The target was an IraD/Gp25-like domain-containing protein from Geoalkalibacter: MALFDILTGSGYPQDDSSTRAALDSVQTHLQRLFNTRRGSLVHLPDYGLPDIGAVYENLPYSVDDLARQVRLLIERYEPRLSAVRVRRLGSVGDDRRIHLEVAASLVSVGDVRFRTVFESAGSAQVNARGVRSHHA

The starting design was an 83-residue minibinder: SPLDLTIEEAYRRVERVVKELKEKGEVDPEAEIELVEIVDLGGGVIMAVFKVRVNDEYDLYILFFIEDGRIVPSNAILRRKPQ

Modelled complex:
């Protein structure tokens, strides 16, 4: 994508190091997106997640809505990912963490997965879990 | 300041992108680049938001993330204007 290349100063991934850089870039952006509170930006008021407190008040029933909101945010704000699917991983345990899997296609890389863990304080941690090349 | 210099570099990158988009007919040929927000996201990350007119229906928003005085990977979002 020419626009993205110019903005980042990088080209499309061409090897394993370029693939890792693209994964790290997306992982970092998702981390920021999920840790930004909706309403913080005047010109992009839907950037970020709503207050997670309501999710925690309605556990476990609210996890599917969180997964839906995560999917919609990625579709809106991370154009390098397509075919985005978000599903719950297991049930909410005693630590009250919510685990989601983000599965998507990363442009010029292939199928990717991210594990997203939400904590009751409202923070989210995003970690890439794997890559499956379109040519594999 | 180091932040000001980094924002100037981000602006220059936006200028290059917008020049190419104008040549391709993808944005308003007379569009100006507006720096519309600078937001502290916490954790040492600042986001700079640039706005560029596409046409009567759409604006392009370009997001730059600045960490420790350096530009890190950026994103661009096409948004429909409010009615």

All structures and effects on binding described here came from a structure prediction model, so they are plausible guesses rather than measurements.

The site combined helical surfaces with a loop. The target's L3, I6 and L7 formed a hydrophobic patch against the binder's first helix. A target loop containing L41, V42, H43, L44 and Y47 met the binder's sheet, running alongside strand 1. Target residues H29, R32 and Y77 lay against strands 3 and 4. Each variant was made from the best design so far, the incumbent, and compared with it.

## Variant 1: P73A

P73A, in strand 4, ranked better than the start and became the incumbent. Proline had rested against target S25, whereas alanine sat against target T28, and binder F65 gained contact with target Y47. The smaller, less constrained residue may have let the strand settle more comfortably along the target helix.

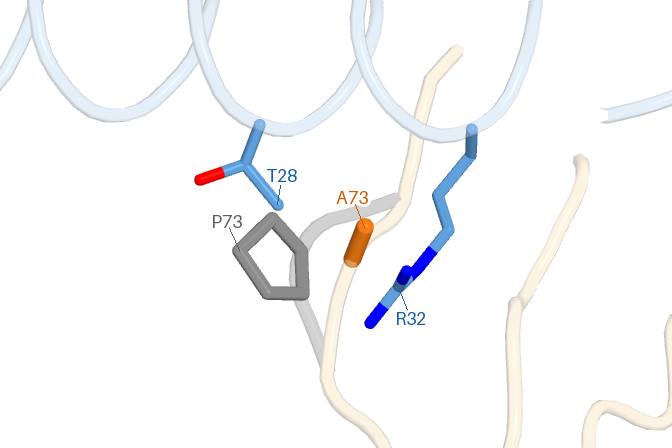
P73A near target T28 and R32, with the old binder laid onto the new pose, the old side chain gray, the new one orange and target residues blue. Dashes in these pictures mark polar contacts in a single prediction; the description keeps to bonds found in a majority of the models.

## Variant 2: E37N

With E37N in strand 1, predicted affinity decreased sharply. Glutamate had lain against target L41, V42 and H43, hydrogen bonding to the backbone of V42 and H43 and to the histidine side chain. With asparagine, the binder could not be placed reliably. A shorter, neutral side chain probably could not sustain that network.

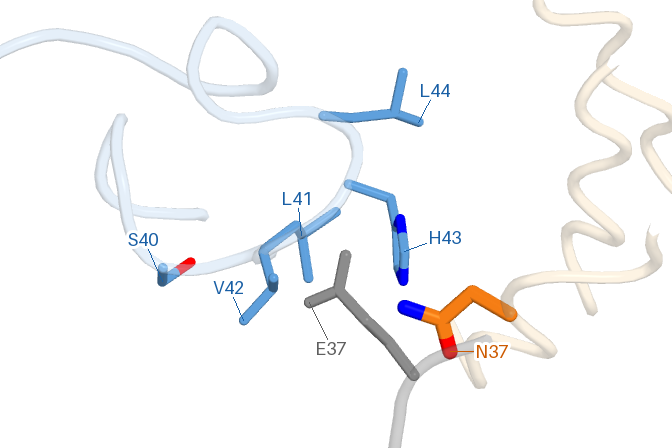
E37N beside the target loop from S40 to L44.

## Variant 3: L21A

L21A, in helix 1, was predicted to be very harmful. Leucine had made no consistent target contact, and alanine only grazed target L3. Binder A76 gained contact with target L7, while binder F65 lost target Y47. These changes hardly explain so large a drop, though leucine may have supported the binder's own fold.

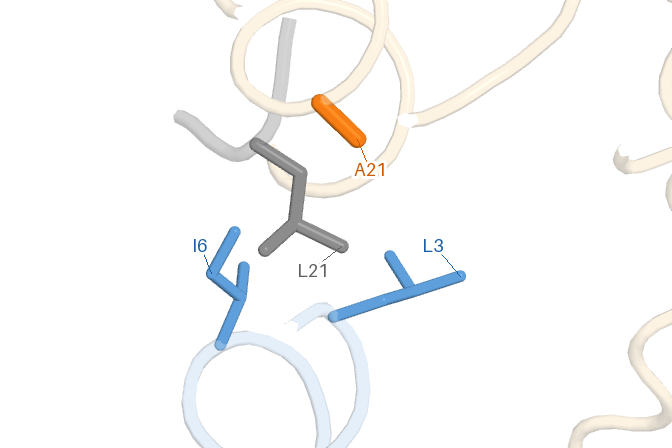
L21A with target L3 and I6.

## Variant 4: V36N

The strand 1 substitution V36N ranked far worse. Asparagine kept valine's contact with target H43 and even added a hydrogen bond to it. However, binder E37 no longer packed against that histidine, and binder V39 lost target L41. Valine favors strands, so it may have held its neighbors in a shape worth more than the new bond.

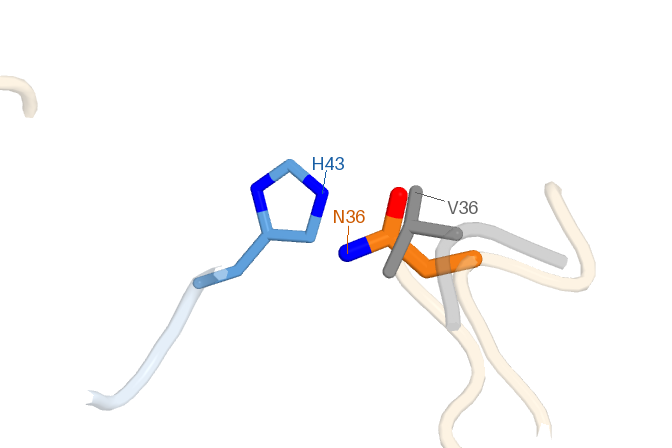
V36N next to target H43.

## Variant 5: E20K, E37A and L41A

Combining E20K in helix 1 with E37A and L41A in strand 1 greatly decreased predicted affinity, leaving no dependable binding arrangement. Binder E20 had lacked a stable contact, and binder L41 had only brushed target T36 and S40. Removing E37's hydrogen bonds to the loop was the likeliest cause, although it was not isolated here.

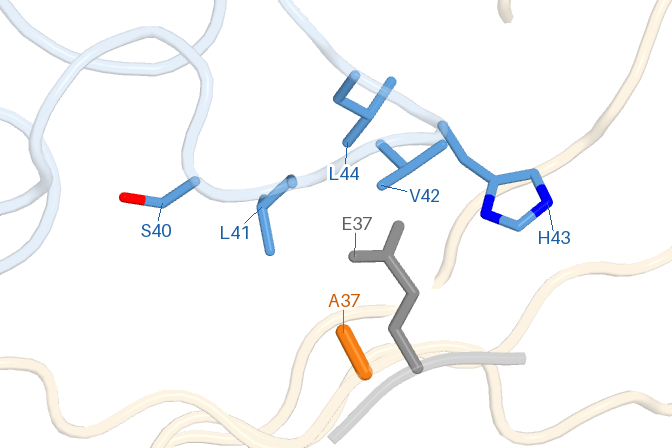
E37A beside target L41, V42 and H43.

## Variant 6: N75S

N75S, in strand 4, was predicted to be helpful and was carried forward. In the incumbent, asparagine had hydrogen bonded to target H29. Serine stayed against that histidine but bonded to the backbone of target Y77 instead. A compact polar residue may have fitted this spot more easily.

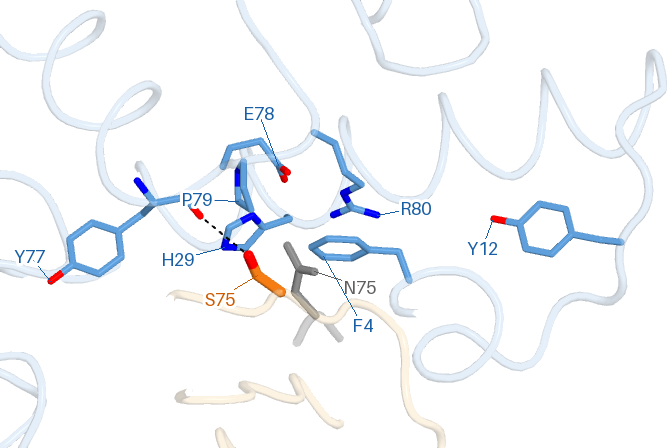
N75S among target H29, Y77, P79 and R80.

## Variant 7: L63A

The variant carrying L63A in strand 3 was predicted to bind much worse. Leucine had leaned on target Y47, while alanine made no lasting contact, and the salt bridge from binder E67 to target R32 disappeared. Helix 1 picked up contacts with target A2 and I6, but these apparently could not replace the lost hydrophobic packing and charge pair.

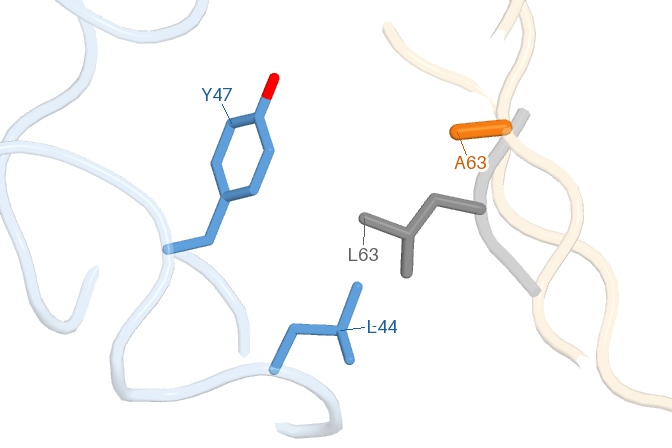
L63A facing target L44 and Y47.

## Variant 8: E37S

E37S ranked far below the incumbent. Serine held no steady contact with the target loop that glutamate had gripped from strand 1. As with asparagine, being able to form hydrogen bonds was not enough, suggesting a need for glutamate's reach, its charge or both.

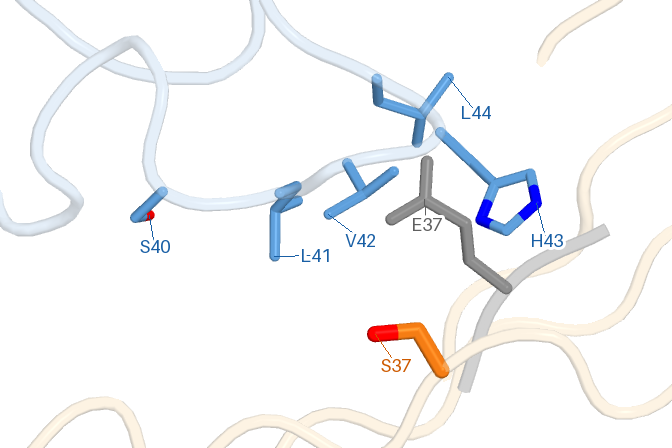
E37S alongside target residues S40 to L44.

## Variant 9: Y61V, V72H and S75H

Together, Y61V in strand 3 and V72H and S75H in strand 4 were predicted to be highly harmful. Binder Y61 had covered target H43 and L44, V72 had skimmed target T28, and S75 had bridged target H29 and Y77. The new complex was too uncertain to interpret. Lost aromatic packing and crowding by the histidines were both possible causes.

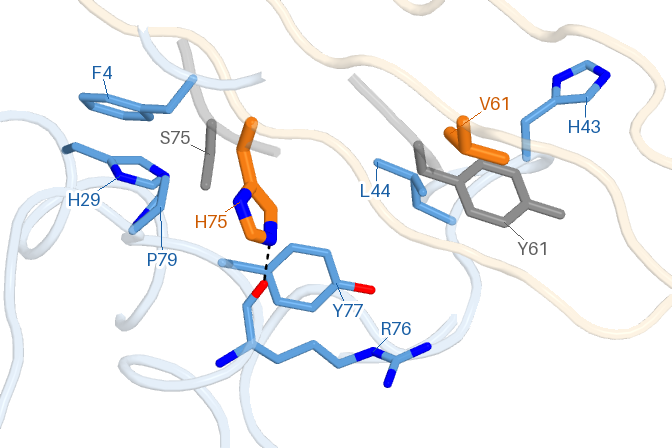
S75H and Y61V with target H29, H43, L44 and Y77.

## Variant 10: L41Q, K51R and S74P

Predicted affinity increased with L41Q, K51R and S74P, in strands 1, 2 and 4 respectively, and all three entered the incumbent. Binder Q41 turned a glancing contact with target T36 into a hydrogen bond, while R51 just reached target H43, where lysine had made no steady contact.

Binder P74 traded serine's backbone hydrogen bond to target R80 for packing against target L7 and T8, a plausible home for its nonpolar ring. Elsewhere, binder M47 gained target T36 but lost Y47, and binder V49 reached target L41. This variant alone could not divide the credit.

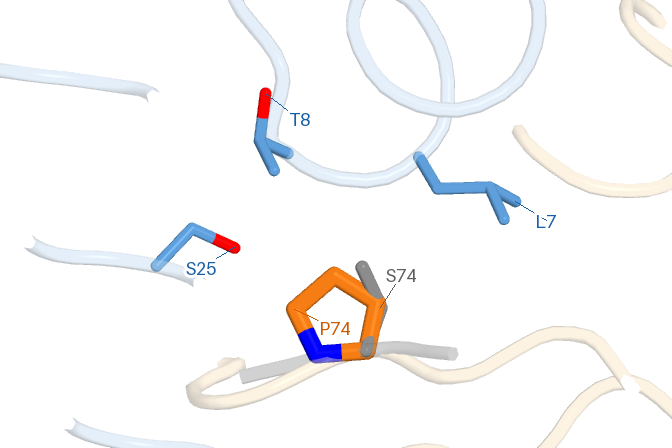
S74P near target L7, T8 and S25.

## Variant 11: M47L, F65W and I77A

M47L, F65W and I77A, in strands 2, 3 and 4, together ranked better and were kept. Binder L47 retained methionine's contact with target L41 but not T36. W65 lay against target R32 and Y47 as phenylalanine had, and added a hydrogen bond to Y47, something tryptophan's ring NH allows. Binder A77 still met target Y77 despite its smaller size.

Binder V45, L63 and P74 gained contacts with target R32, L44 and F4 respectively, while losses included the bond from binder Q41 to target T36. The predicted gain belonged to the set as a whole.

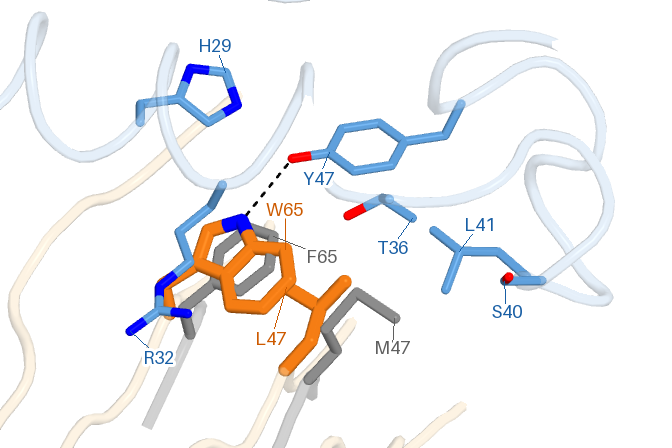
F65W and M47L with target R32, T36, L41 and Y47.

## Variant 12: E37K, W65Y and S75Q

Predicted affinity fell steeply with E37K, W65Y and S75Q, and no trustworthy placement emerged. The replaced residues had all made hydrogen bonds: E37 to target V42 and H43, W65 to target Y47, and S75 to target H29 and Y77. Given the earlier results at binder position 37, charge reversal was a strong suspect, though the other substitutions may have contributed.

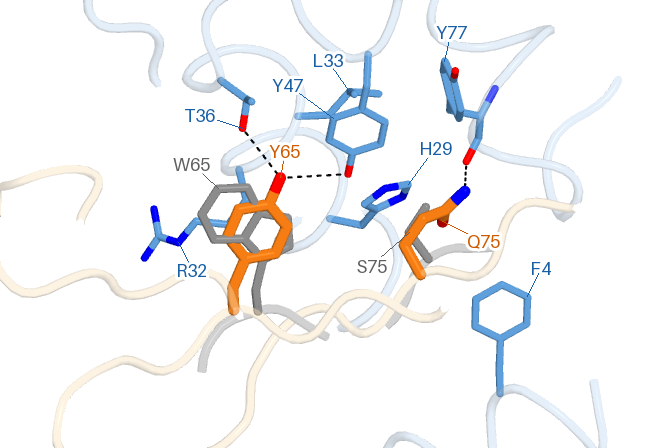
S75Q and W65Y among target H29, R32, Y47 and Y77.

## Variant 13: E37R, W65F and P74S

The combination of E37R, W65F and P74S was predicted to bind far worse. Arginine only brushed target V42 and H43, without glutamate's hydrogen bonds. Phenylalanine kept tryptophan's packing but not its bond to target Y47, and serine gave up proline's hold on target F4, L7 and T8. Arginine is long but donates hydrogen bonds, so the result fitted a loop that needs an acceptor.

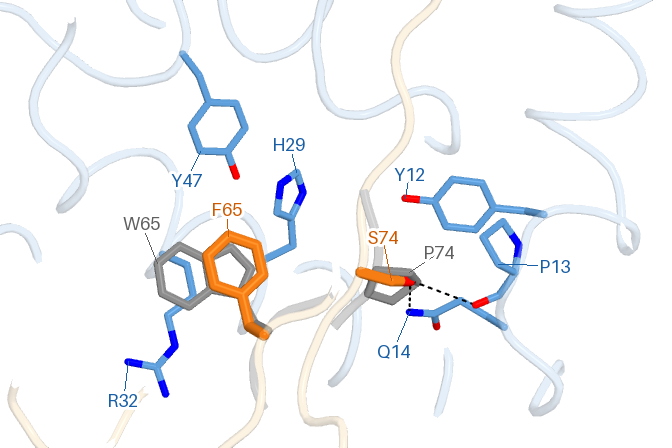
P74S and W65F with target Y12, H29, R32 and Y47, the old binder laid onto the new pose.

## Variant 14: W65F, A73G and A76P

W65F, joined by A73G and A76P in strand 4, ranked much worse. The binder shifted, and its R13 lost hydrogen bonds to the backbone of target L7 and T8. Phenylalanine lacked the bond to target Y47, glycine left target T28 and H29, and proline met target L7 rather than F4. Glycine loosens a strand and proline removes a backbone NH, so either could have disturbed the fit.

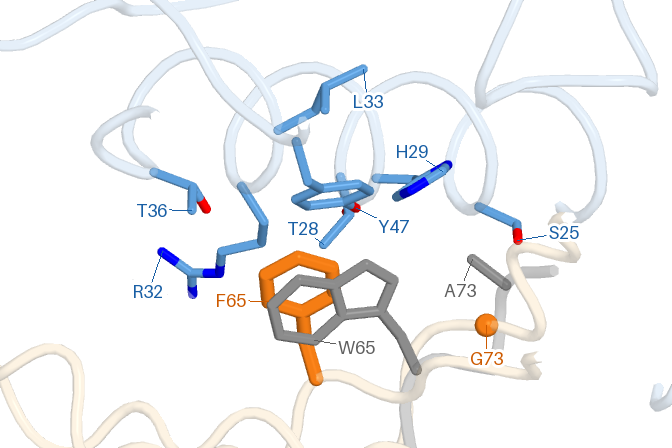
W65F and A73G near target T28, H29, R32 and Y47.

## Variant 15: A77L

A77L, in strand 4, was predicted to be harmful. Leucine touched target Y77 as alanine had, but binder S75 lost its hydrogen bond to target H29, while binder R13 gained contact with target I6. The extra bulk may have nudged the strand, although isoleucine had occupied this position in earlier incumbents.

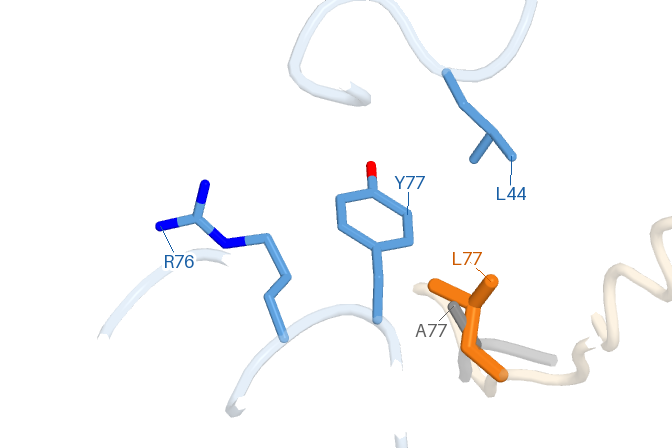
A77L beside target L44, R76 and Y77.

## Variant 16: P74S

On its own, P74S decreased predicted affinity. In the incumbent, proline had nestled against target F4, L7 and T8 while its backbone bonded to target R80. Serine made only faint contacts, and the bonds from binder R13 to target T8 and binder W65 to target Y47 were lost. This reversal supported a contribution from proline itself.

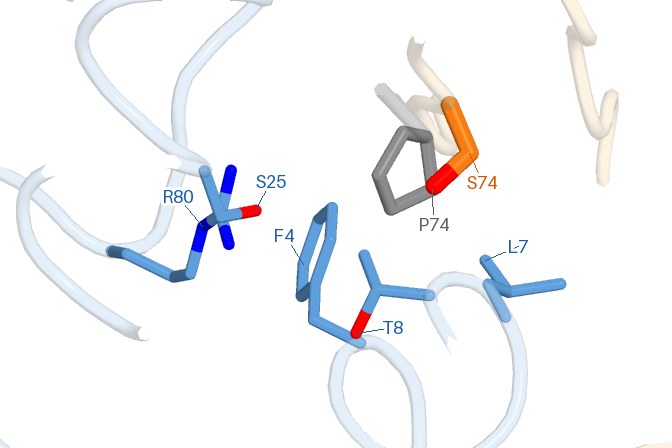
P74S with target F4, L7, T8 and R80.

## Variant 17: P74E

P74E ranked worse than the incumbent. Glutamate merely skimmed target F4, L7 and T8, and formed no salt bridge with nearby target R80. Binder W65 again lost its bond to target Y47. Like serine, glutamate probably lacked the rigid, nonpolar shape that suited this patch.

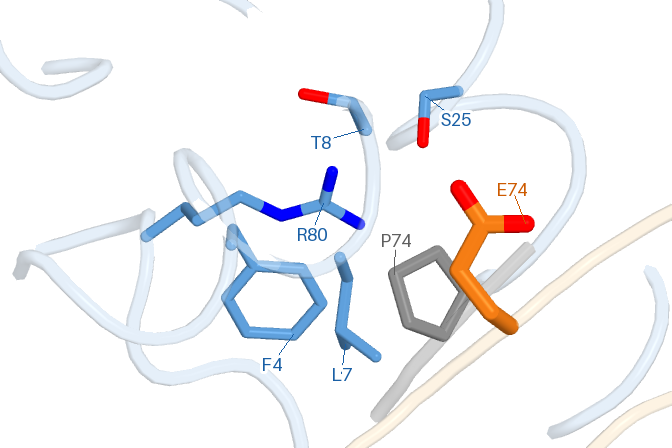
P74E amid target F4, L7, T8, S25 and R80.

## Variant 18: W65E, P74L and A76W

With W65E, P74L and A76W, the design was predicted to bind much worse. Glutamate formed a salt bridge with target R32 but abandoned Y47. Leucine kept target L7 and the backbone bond to R80, but lost F4 and T8. Tryptophan extended alanine's contact with target F4 to L3, P79 and R80. Meanwhile, binder L63 and F64 lost target L44 and L7 respectively, so the new contacts seemingly came at the cost of more useful packing.

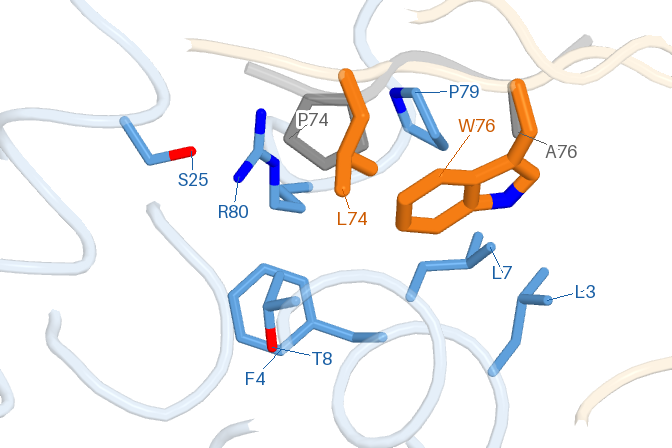
P74L and A76W with target L3, F4, L7, P79 and R80.

## The final design

Variant 11 was the best overall and ranked far better than the start, with a confidently predicted interface. It carried L41Q, M47L, K51R, F65W, P73A, S74P, N75S and I77A.

Its sequence was: SPLDLTIEEAYRRVERVVKELKEKGEVDPEAEIELVEIVDQGGGVILAVFRVRVNDEYDLYILFWIEDGRIVAPSAALRRKPQ

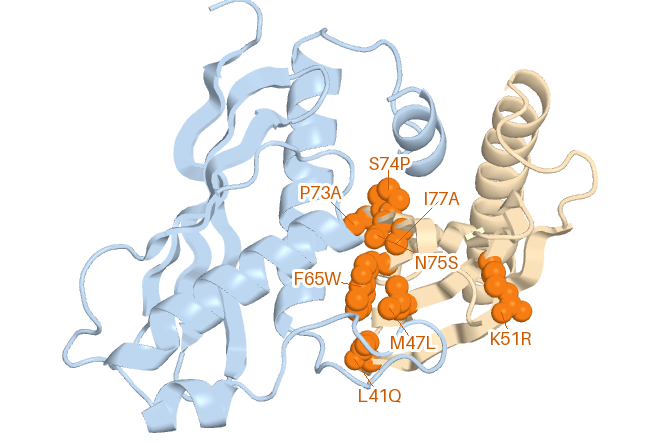
The final complex, with the target pale blue, the binder pale orange and side chains that differ from the start as orange spheres.

## What this target wants from a binder

At the target loop, the predictions favored glutamate at binder position 37, hydrogen bonding to target V42 and H43. Every variant that replaced it ranked far worse. Around it they favored hydrophobic support, with binder V36 against target H43 and binder L63 against target L44 and Y47. Every incumbent had an aromatic residue at binder position 65 against target R32, although tryptophan's advantage was never tested alone.

Along strand 4, the predictions favored compact side chains: alanine at 73 by target T28, proline at 74 against target F4, L7 and T8, serine at 75 between target H29 and Y77, and alanine over leucine at 77. Helix 1 covered the target's hydrophobic patch through R13, R16 and V17, which were never varied.

The changes to avoid, by these predictions, were shortening E37 or reversing its charge, making binder position 36 or 74 polar, and trimming binder L63 or L21 to alanine, even though L21 made no steady contact with the target.